Sequence changes in a minibinder for the response regulator Rcp1

The target is the response regulator Rcp1 from Cytophagales, and the binder is a minibinder of 87 residues.

Target sequence: MKNNFRNSKLLVIEDNSDHRFFIEKAMKTCLSEVSAIHMSTEQQAIAYMDSCLYQEWDLPTLILLDLYLPNRENGWRILEHIRQMPTPINQIPIVMLSYSNQRDDIAEAYQKGISSYLVKPTHEEEWVSYFQKLRSYWWETVTLPKMRFSF
Starting binder sequence: SPLSGLPLPPGITEEEFLAEAREQAREEVERFRAEGRDVESEEFLKELRDEATEWVLDRFPSDDPNYAFFSAPYIDLYFSLLREELQ

Predicted structure:
């Protein structure tokens, strides 16, 4: 196991109980080393993130954020709130996981500073595949190679 | 390597991928120059990043987890190539 698993937490912000169940099941299958924290509302998510100001030792490694919670304005407010918080909280990677494949939603999310946008799978068995790739990238791979642009 | 640690689409080398990306960036910049845009404005830079986002989304579908997790690094790459061509 890489050291990236030590004390790792995944914050999941998702209001759909079926999707939360699929996420929990996928994590048990292929990401059992990582603790999950579930928030189902914008208010809960913001309160949790604000509490992180006093617990910088115990920040989430990654945030999974649904855009529609139940409206996309909820997701945008959460994203903007996190990105306006002090460093290092404003640098926590955010993966947006949403049913929306609309180009305007995806482009807006990247402009607001997400790390990745994934369209939710339509079949239960695909959730494990998604989380296997999430594990591979965020917990088994080192940091993103920003320095590769120095030609 | 500019792409160290990132997956490439099947059937293409890193050199081929970068060559294609640079050619497309050059063509896009020629279009911007013909439009007479203020290339130093914040509004233009936001539009340029939106162009880079669209370029990546055409090549790395958001419903394929093998590639979707790498969208941000590829957006940064293409954005950098566009800015280099604007020099």
């Amino acid at each position: 196991m890489k050291n990236n698993f030590r004390n790792s937490k995944l914050l999941v912000i998702e209001d759909n109980s079926d999707h939360r169940f699929f996420i929990e099941k996928a994590m048990k299958t292929c990401l059992s080393e990582v603790s999950a924290i579930h928030m189902s509302t914008e208010q809960q998510a913001i309160a949790y993130m604000d509490s992180c100001l006093y617990q910088e030792w115990d920040l989430p490694t990654l945030i999974l954020l649904d855009l529609y919670l139940p409206n996309r304005e909820n997701g945008w407010r959460i994203l903007e709130h996190i990105r306006q918080m002090p460093t290092p909280i404003n640098q926590i990677p955010i993966v947006m996981l949403s049913y929306s494949n609309q180009r305007d939603d995806i482009a807006e999310a990247y402009q607001k500073g997400i790390s990745s946008y994934l369209v939710k799978p339509t079949h239960e068995e695909e959730w494990v595949s998604y989380f296997q790739k999430l594990r591979s990238y965020w917990w088994e791979t080192v940091t993103l190679p920003k320095m590769r642009f120095s030609f | 390597s500019p792409l160290s640690g990132l997956p490439l689409p099947p059937g293409i080398t890193e050199e081929e991928f970068l060559a294609e990306a640079r050619e497309q960036a050059r063509e896009e910049v020629e279009r911007f120059r013909a439009e007479g845009r203020d290339v130093e404005s914040e509004e233009f830079l936001k539009e340029l990043r939106d162009e880079a986002t669209e370029w990546v989304l055409d090549r790395f579908p958001s419903d394929d987890p093998n590639y979707a997790f790498f969208s941000a690094p590829y957006i940064d790459l293409y954005f950098s190539l566009l800015r280099e061509e604007l020099q």

No laboratory measurement stands behind what follows: the structures and the effects on binding are all computational predictions.

The first mutant puts leucine in place of Glu54 and asparagine in place of Asp58, both on the binder's helix 2. Predicted affinity falls, so the starting design remains the parent, the best design so far, on which each new mutant is built. In the parent, both acidic side chains form salt bridges with the target's Arg103. The mutant's modelled interface is too uncertain to read, but neither replacement carries a charge, so the loss of attraction to Arg103 is a likely reason.

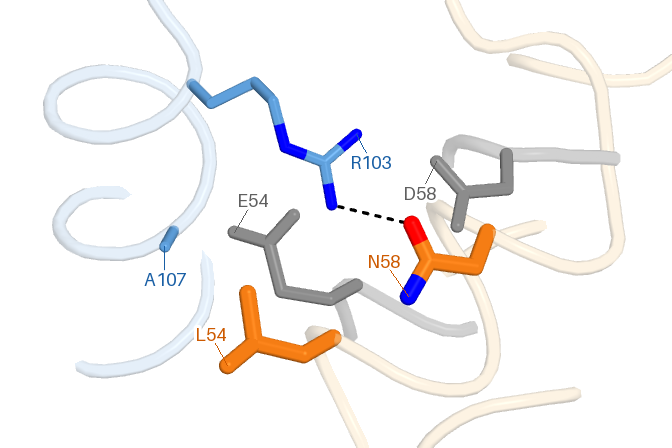
Leucine in place of Glu54 and asparagine in place of Asp58, with the old side chains in gray, the new ones in orange, and the target's Arg103 and Ala107 in blue. Here and below, any dashes link polar atoms that lie close in one sampled model; the text goes by what most predictions agree on, which may be fewer bonds.

The next mutant has tyrosine in place of Leu57, on helix 2, and valine in place of Ala68, at the start of helix 3. Together the swaps are predicted to diminish binding sharply, and the parent stays. Leu57 had rested against the target's Arg103 and Ile106, and Ala68 against its Leu118. No reliable new contacts can be read. Both new side chains are larger, so crowding is possible, though the pair cannot show which swap matters more.

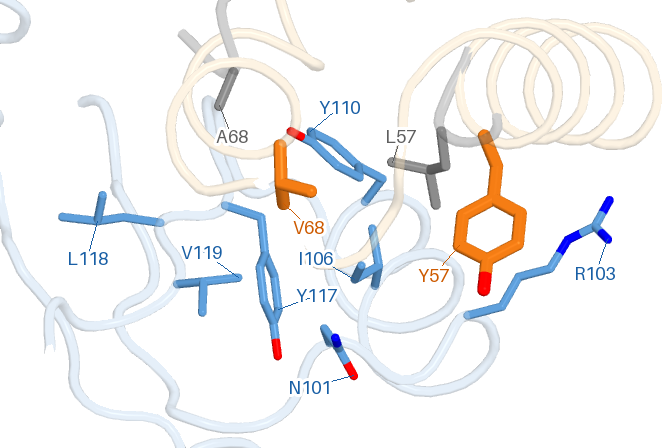
Tyrosine in place of Leu57 and valine in place of Ala68, near the target's Arg103, Ile106, Tyr110 and Leu118.

Aspartate in place of Pro65, in the loop between helices 2 and 3, is paired with arginine in place of Ile75 on helix 3. Predicted affinity drops steeply and the parent is kept. Pro65 had touched the target's Tyr130 and Lys133, while Ile75 lay against its Tyr110. The mutant's interface is not predicted with confidence. A plausible reason is that two charged side chains replace nonpolar ones that were in contact with the target.

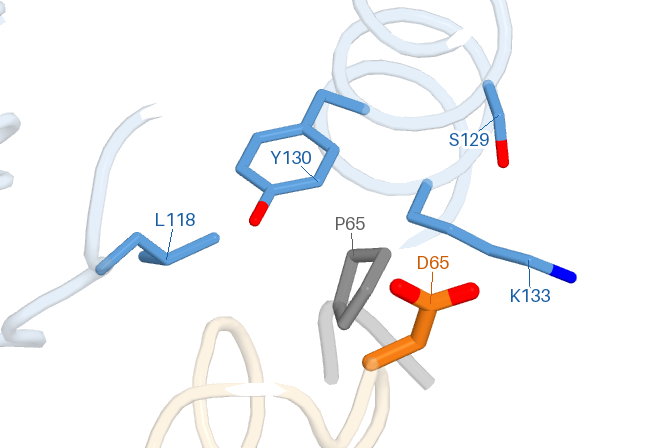
Aspartate in place of Pro65, laid onto the earlier design's pose, with the target's Leu118, Tyr130 and Lys133.

Serine in place of Pro2, in the loop near the binder's start, comes with proline in place of Ser71 on helix 3. This mutant is predicted to bind less well than the parent, which is retained. Pro2 had no lasting contact with the target, whereas Ser71 touched the target's Tyr110. The new contacts cannot be read reliably. Proline fits poorly inside a helix, which may be the cause, but the swaps were not separated.

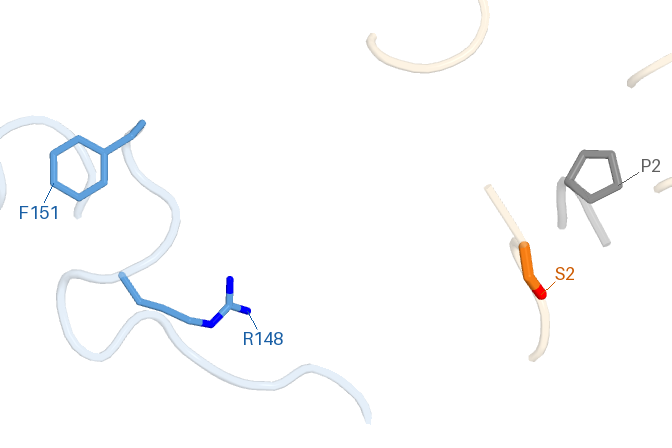
Serine in place of Pro2, with the target's Arg148 and Phe151.

Another mutant carries asparagine in place of Asp50, on helix 2, and isoleucine in place of Pro65. Predicted affinity rises, and this design becomes the parent. Residue 50 makes only marginal contact with the target before and after, near Gln111 and now also Ala107. Residue 65 still lies against the target's Tyr130 and Lys133. The contacts therefore explain little. Isoleucine's larger nonpolar side chain may help, but the gain belongs to the pair.

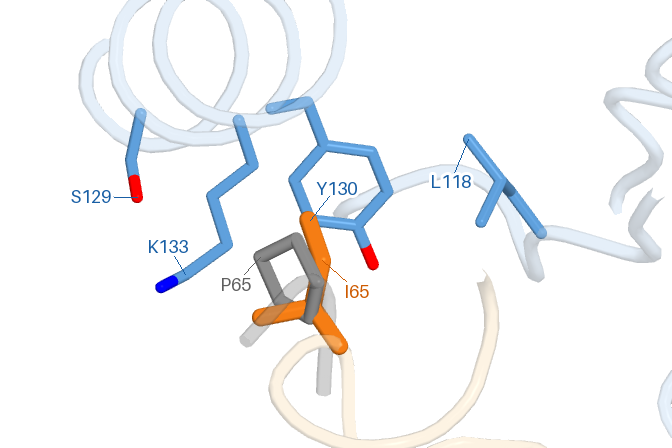
Isoleucine in place of Pro65, beside the target's Leu118, Tyr130 and Lys133.

With histidine in place of Arg49, on helix 2, and threonine in place of Ser71, the mutant is predicted to boost binding again, and it takes over as the parent. Arg49 had only grazed the target's Gln111; His49 lies against its Phe151, a pairing of aromatic rings that may contribute. Thr71 keeps the contact with the target's Tyr110. The modelled pose shifts: the binder's Asn50 now rests on Gln111, while the backbone of its Phe69 loses a hydrogen bond to Ser116. Credit stays shared.

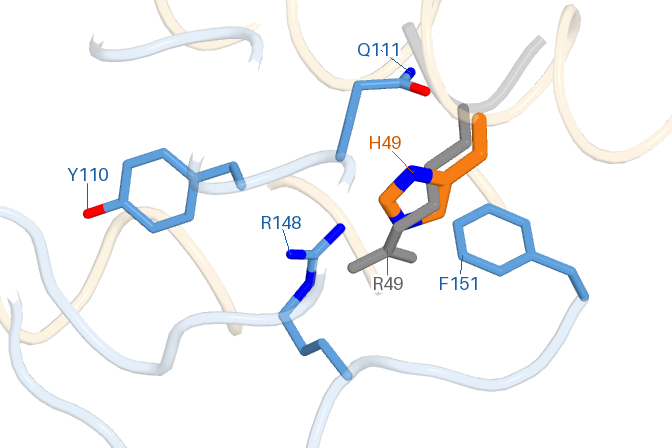
Histidine in place of Arg49, with the target's Gln111 and Phe151.

Isoleucine in place of Asn66, in the loop before helix 3, joins proline in place of Thr71. Binding is predicted to weaken greatly, so the parent is unchanged. Asn66 had a hydrogen bond to the target's Lys133, and Ile66 has no steady contact. Pro71 still touches the target's Tyr110, but the pose shifts and the binder's Phe69 loses contact with Lys133. Isoleucine's side chain cannot form hydrogen bonds, which probably accounts for part of the loss.

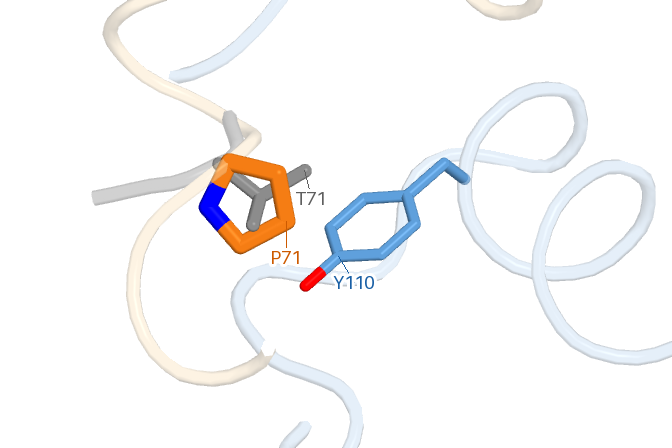
Proline in place of Thr71, beside the target's Tyr110.

Methionine in place of Lys46, on helix 2, is combined with leucine in place of Phe70 on helix 3. Predicted affinity falls a long way and the parent holds. Residue 46 goes from a marginal contact to a backbone hydrogen bond with the target's Gln111. At position 70, however, contact with the target's Tyr137 disappears. Leucine is smaller than phenylalanine and not aromatic, a likely handicap beside a tyrosine. New hydrogen bonds from the binder's Ser62 and Asp63 do not make up for the change.

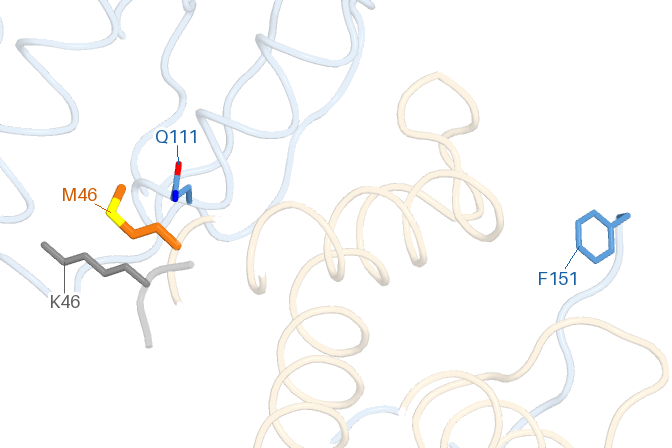
Methionine in place of Lys46, with the target's Gln111 and Phe151.

Next come aspartate in place of Leu57 and methionine in place of Ala68. The mutant is predicted to bind far more weakly, and the parent goes on. Leu57 had lain against the target's Arg103, Ile106 and Ala107, and the backbone of Ala68 had hydrogen bonded to Tyr110. The new interface is not modelled confidently. A charged aspartate is a poor substitute for leucine beside Ile106 and Ala107, which may be one reason.

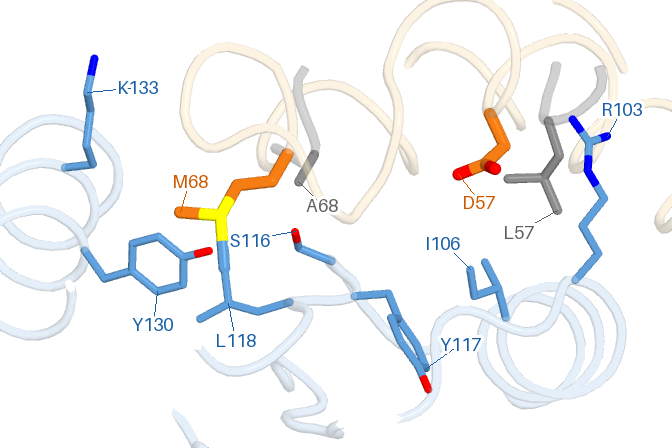
Aspartate in place of Leu57 and methionine in place of Ala68, near the target's Arg103, Ile106 and Leu118.

A single swap follows: tyrosine in place of Phe69, on helix 3. Predicted affinity falls, and the parent is not replaced. Tyr69 keeps its predecessor's contacts with the target's Leu118, Lys133, Leu134 and Tyr137, and its side chain adds a hydrogen bond to the backbone of Leu134. On contacts alone it should do no worse, so they leave the result unexplained.

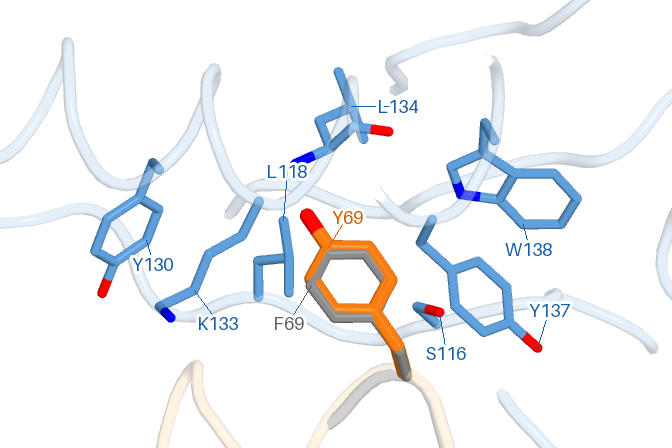
Tyrosine in place of Phe69, among the target's Leu118, Lys133, Leu134 and Tyr137.

Methionine in place of Lys46 returns, this time with serine in place of Ala72 on helix 3. The mutant is predicted to diminish binding, and the parent survives. Met46 makes only a fleeting contact with the target's Phe151. Ala72 had sat firmly against the target's Tyr110 and Ser115, but Ser72 touches them only lightly. Serine's polar hydroxyl may suit this contact less well than alanine's methyl group.

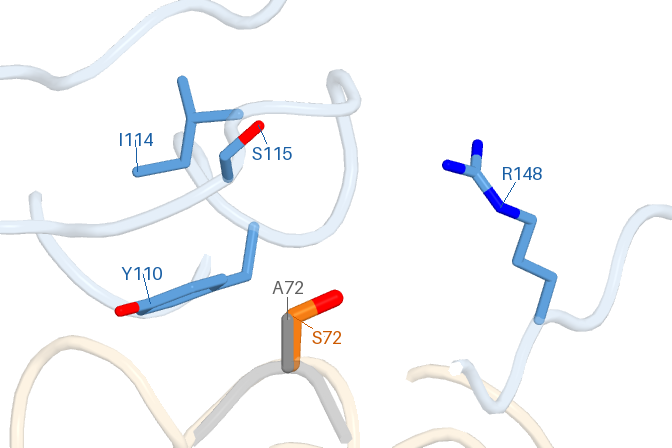
Serine in place of Ala72, near the target's Tyr110, Ile114 and Ser115.

Lysine in place of His49 is tried together with leucine in place of Ala68. Predicted affinity falls sharply; the parent stands. Lys49 exchanges the target's Phe151 for Gln111. Leu68 gains contact with the target's Leu118, but the backbone hydrogen bond from position 68 to Tyr110 is gone. The loss of histidine's aromatic ring beside Phe151 could contribute, though the swaps cannot be told apart.

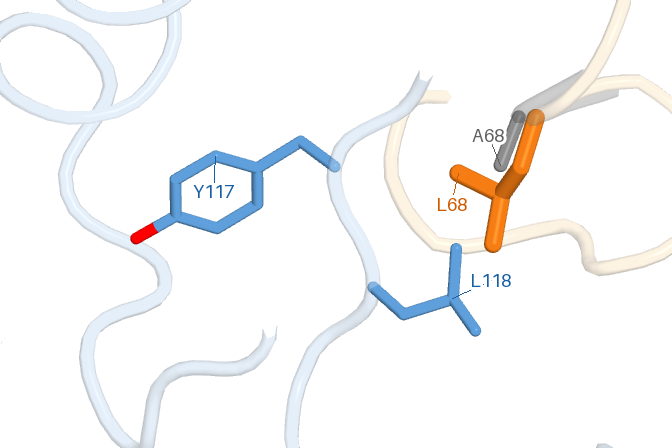
Leucine in place of Ala68, with the target's Tyr117 and Leu118.

Serine in place of Ile65 is made alone. It is predicted to lower affinity, leaving the parent as it was. Ile65 had lain against the target's Leu118, Tyr130 and Lys133; Ser65 has just a hydrogen bond to Lys133. The likely reason is that one polar contact does not repay the lost nonpolar ones.

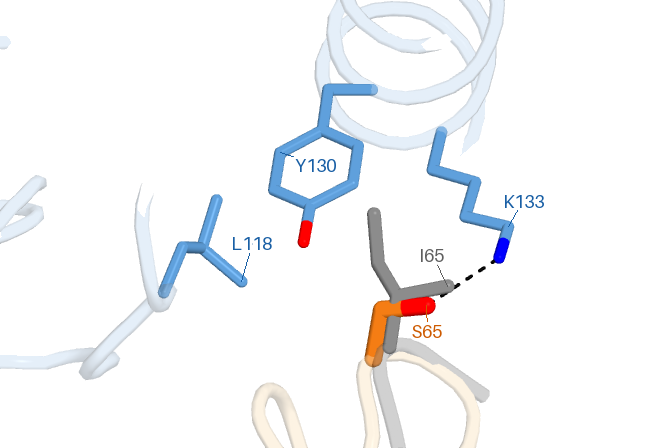
Serine in place of Ile65, beside the target's Leu118, Tyr130 and Lys133.

Valine in place of Thr53, on helix 2, is also made alone. Predicted affinity rises by a large margin, and this mutant becomes the parent. Thr53 had rested on the target's Ala107 only, while Val53 also reaches Tyr110 and Gln111. Nearby, the binder's Glu54 gains a hydrogen bond to Gln111, and Leu57 gives up its contact with Arg103. Valine replaces a hydroxyl with a methyl group, which probably suits this largely nonpolar contact.

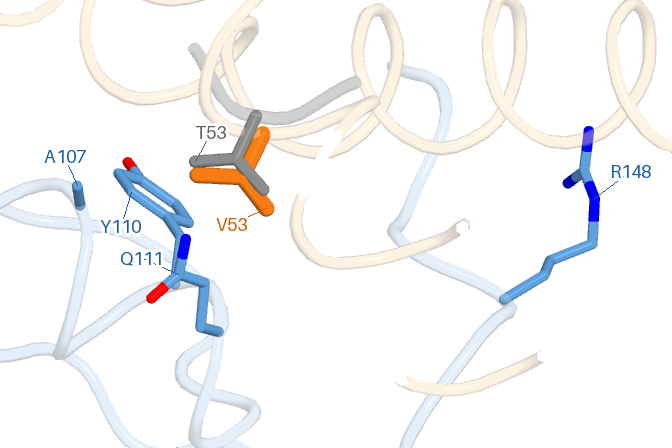
Valine in place of Thr53, with the target's Ala107, Tyr110 and Gln111.

Tyrosine in place of Leu57 is tested again, now with glutamate in place of Asp76 on helix 3. Binding is predicted to suffer badly, and the parent remains. Tyr57 gains contacts with the target's Arg103 and Tyr110, including hydrogen bonds, and its side chain also bonds to the backbone of Tyr117. Glu76, though, loses Met147 and barely reaches Phe149, and the shifted pose costs the binder's Leu6 its contact with Pro145. These mixed changes do not explain so large a fall.

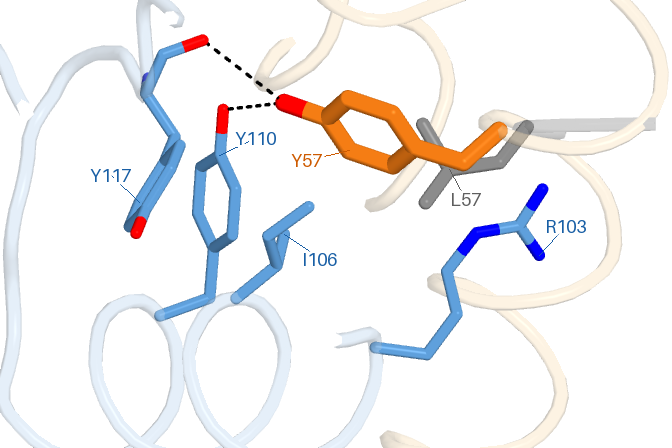
Tyrosine in place of Leu57, with the old binder laid onto the new pose, near the target's Arg103, Ile106, Tyr110 and Tyr117.

The last mutant has isoleucine in place of Asp58 and asparagine in place of Pro73, on helix 3. Predicted affinity falls, so the parent is final. Asp58's salt bridge with the target's Arg103 gives way to slight contact, while Asn73 gains a hydrogen bond to Tyr137. Isoleucine has no charge to offer Arg103, a probable cost that the new bond does not cover.

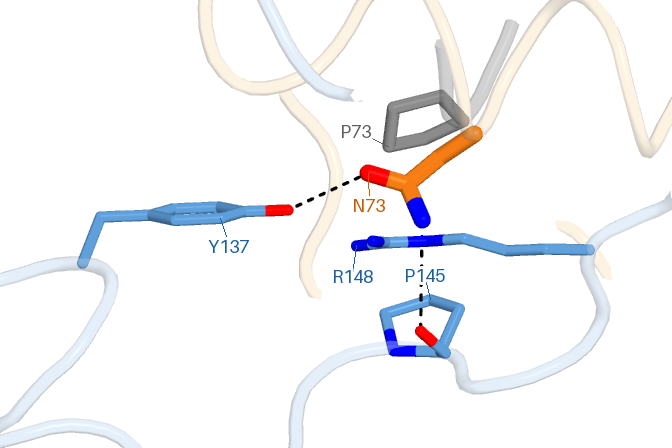
Asparagine in place of Pro73, with the target's Tyr137 and Pro145.

The overall best is thus the design completed by valine at position 53. It also carries His49, Asn50, Ile65 and Thr71, and its predicted affinity is far above that of the starting design.

Final binder sequence: SPLSGLPLPPGITEEEFLAEAREQAREEVERFRAEGRDVESEEFLKELHNEAVEWVLDRFPSDDINYAFFTAPYIDLYFSLLREELQ

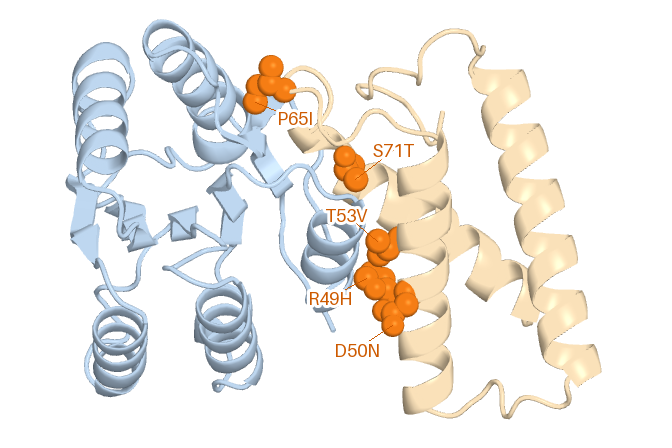
The whole final complex, with the target in pale blue, the binder in pale orange, and the side chains that differ from the start as orange spheres.

For this target, the predictions favor a helix 2 that sets nonpolar side chains against Ala107 and its neighbors and acidic ones against Arg103. Valine at position 53 has the clearest support, since it was tested alone. Leucine at 57 outdid tyrosine and aspartate, and Asp58 outdid asparagine and isoleucine, though always in paired swaps. Glu54 and His49 also look worth keeping, on similarly shared evidence.

In the loop, position 65 wants a nonpolar side chain against Leu118, Tyr130 and Lys133; serine alone lowered the prediction. Asn66, which hydrogen bonds to Lys133, is best left polar. On helix 3, phenylalanine is favored at 69, where even tyrosine did worse alone, and probably at 70, beside Tyr137. Alanine seems best at 68, where valine, methionine and leucine all came with losses, and probably at 72. Ile75 should probably stay nonpolar against Tyr110.

The things to avoid are proline at 71, uncharged residues facing Arg103, and charged or polar ones in the nonpolar contacts. An added hydrogen bond is no guarantee of better predicted binding: serine at 65 and tyrosine at 69 each gained one and still fell behind.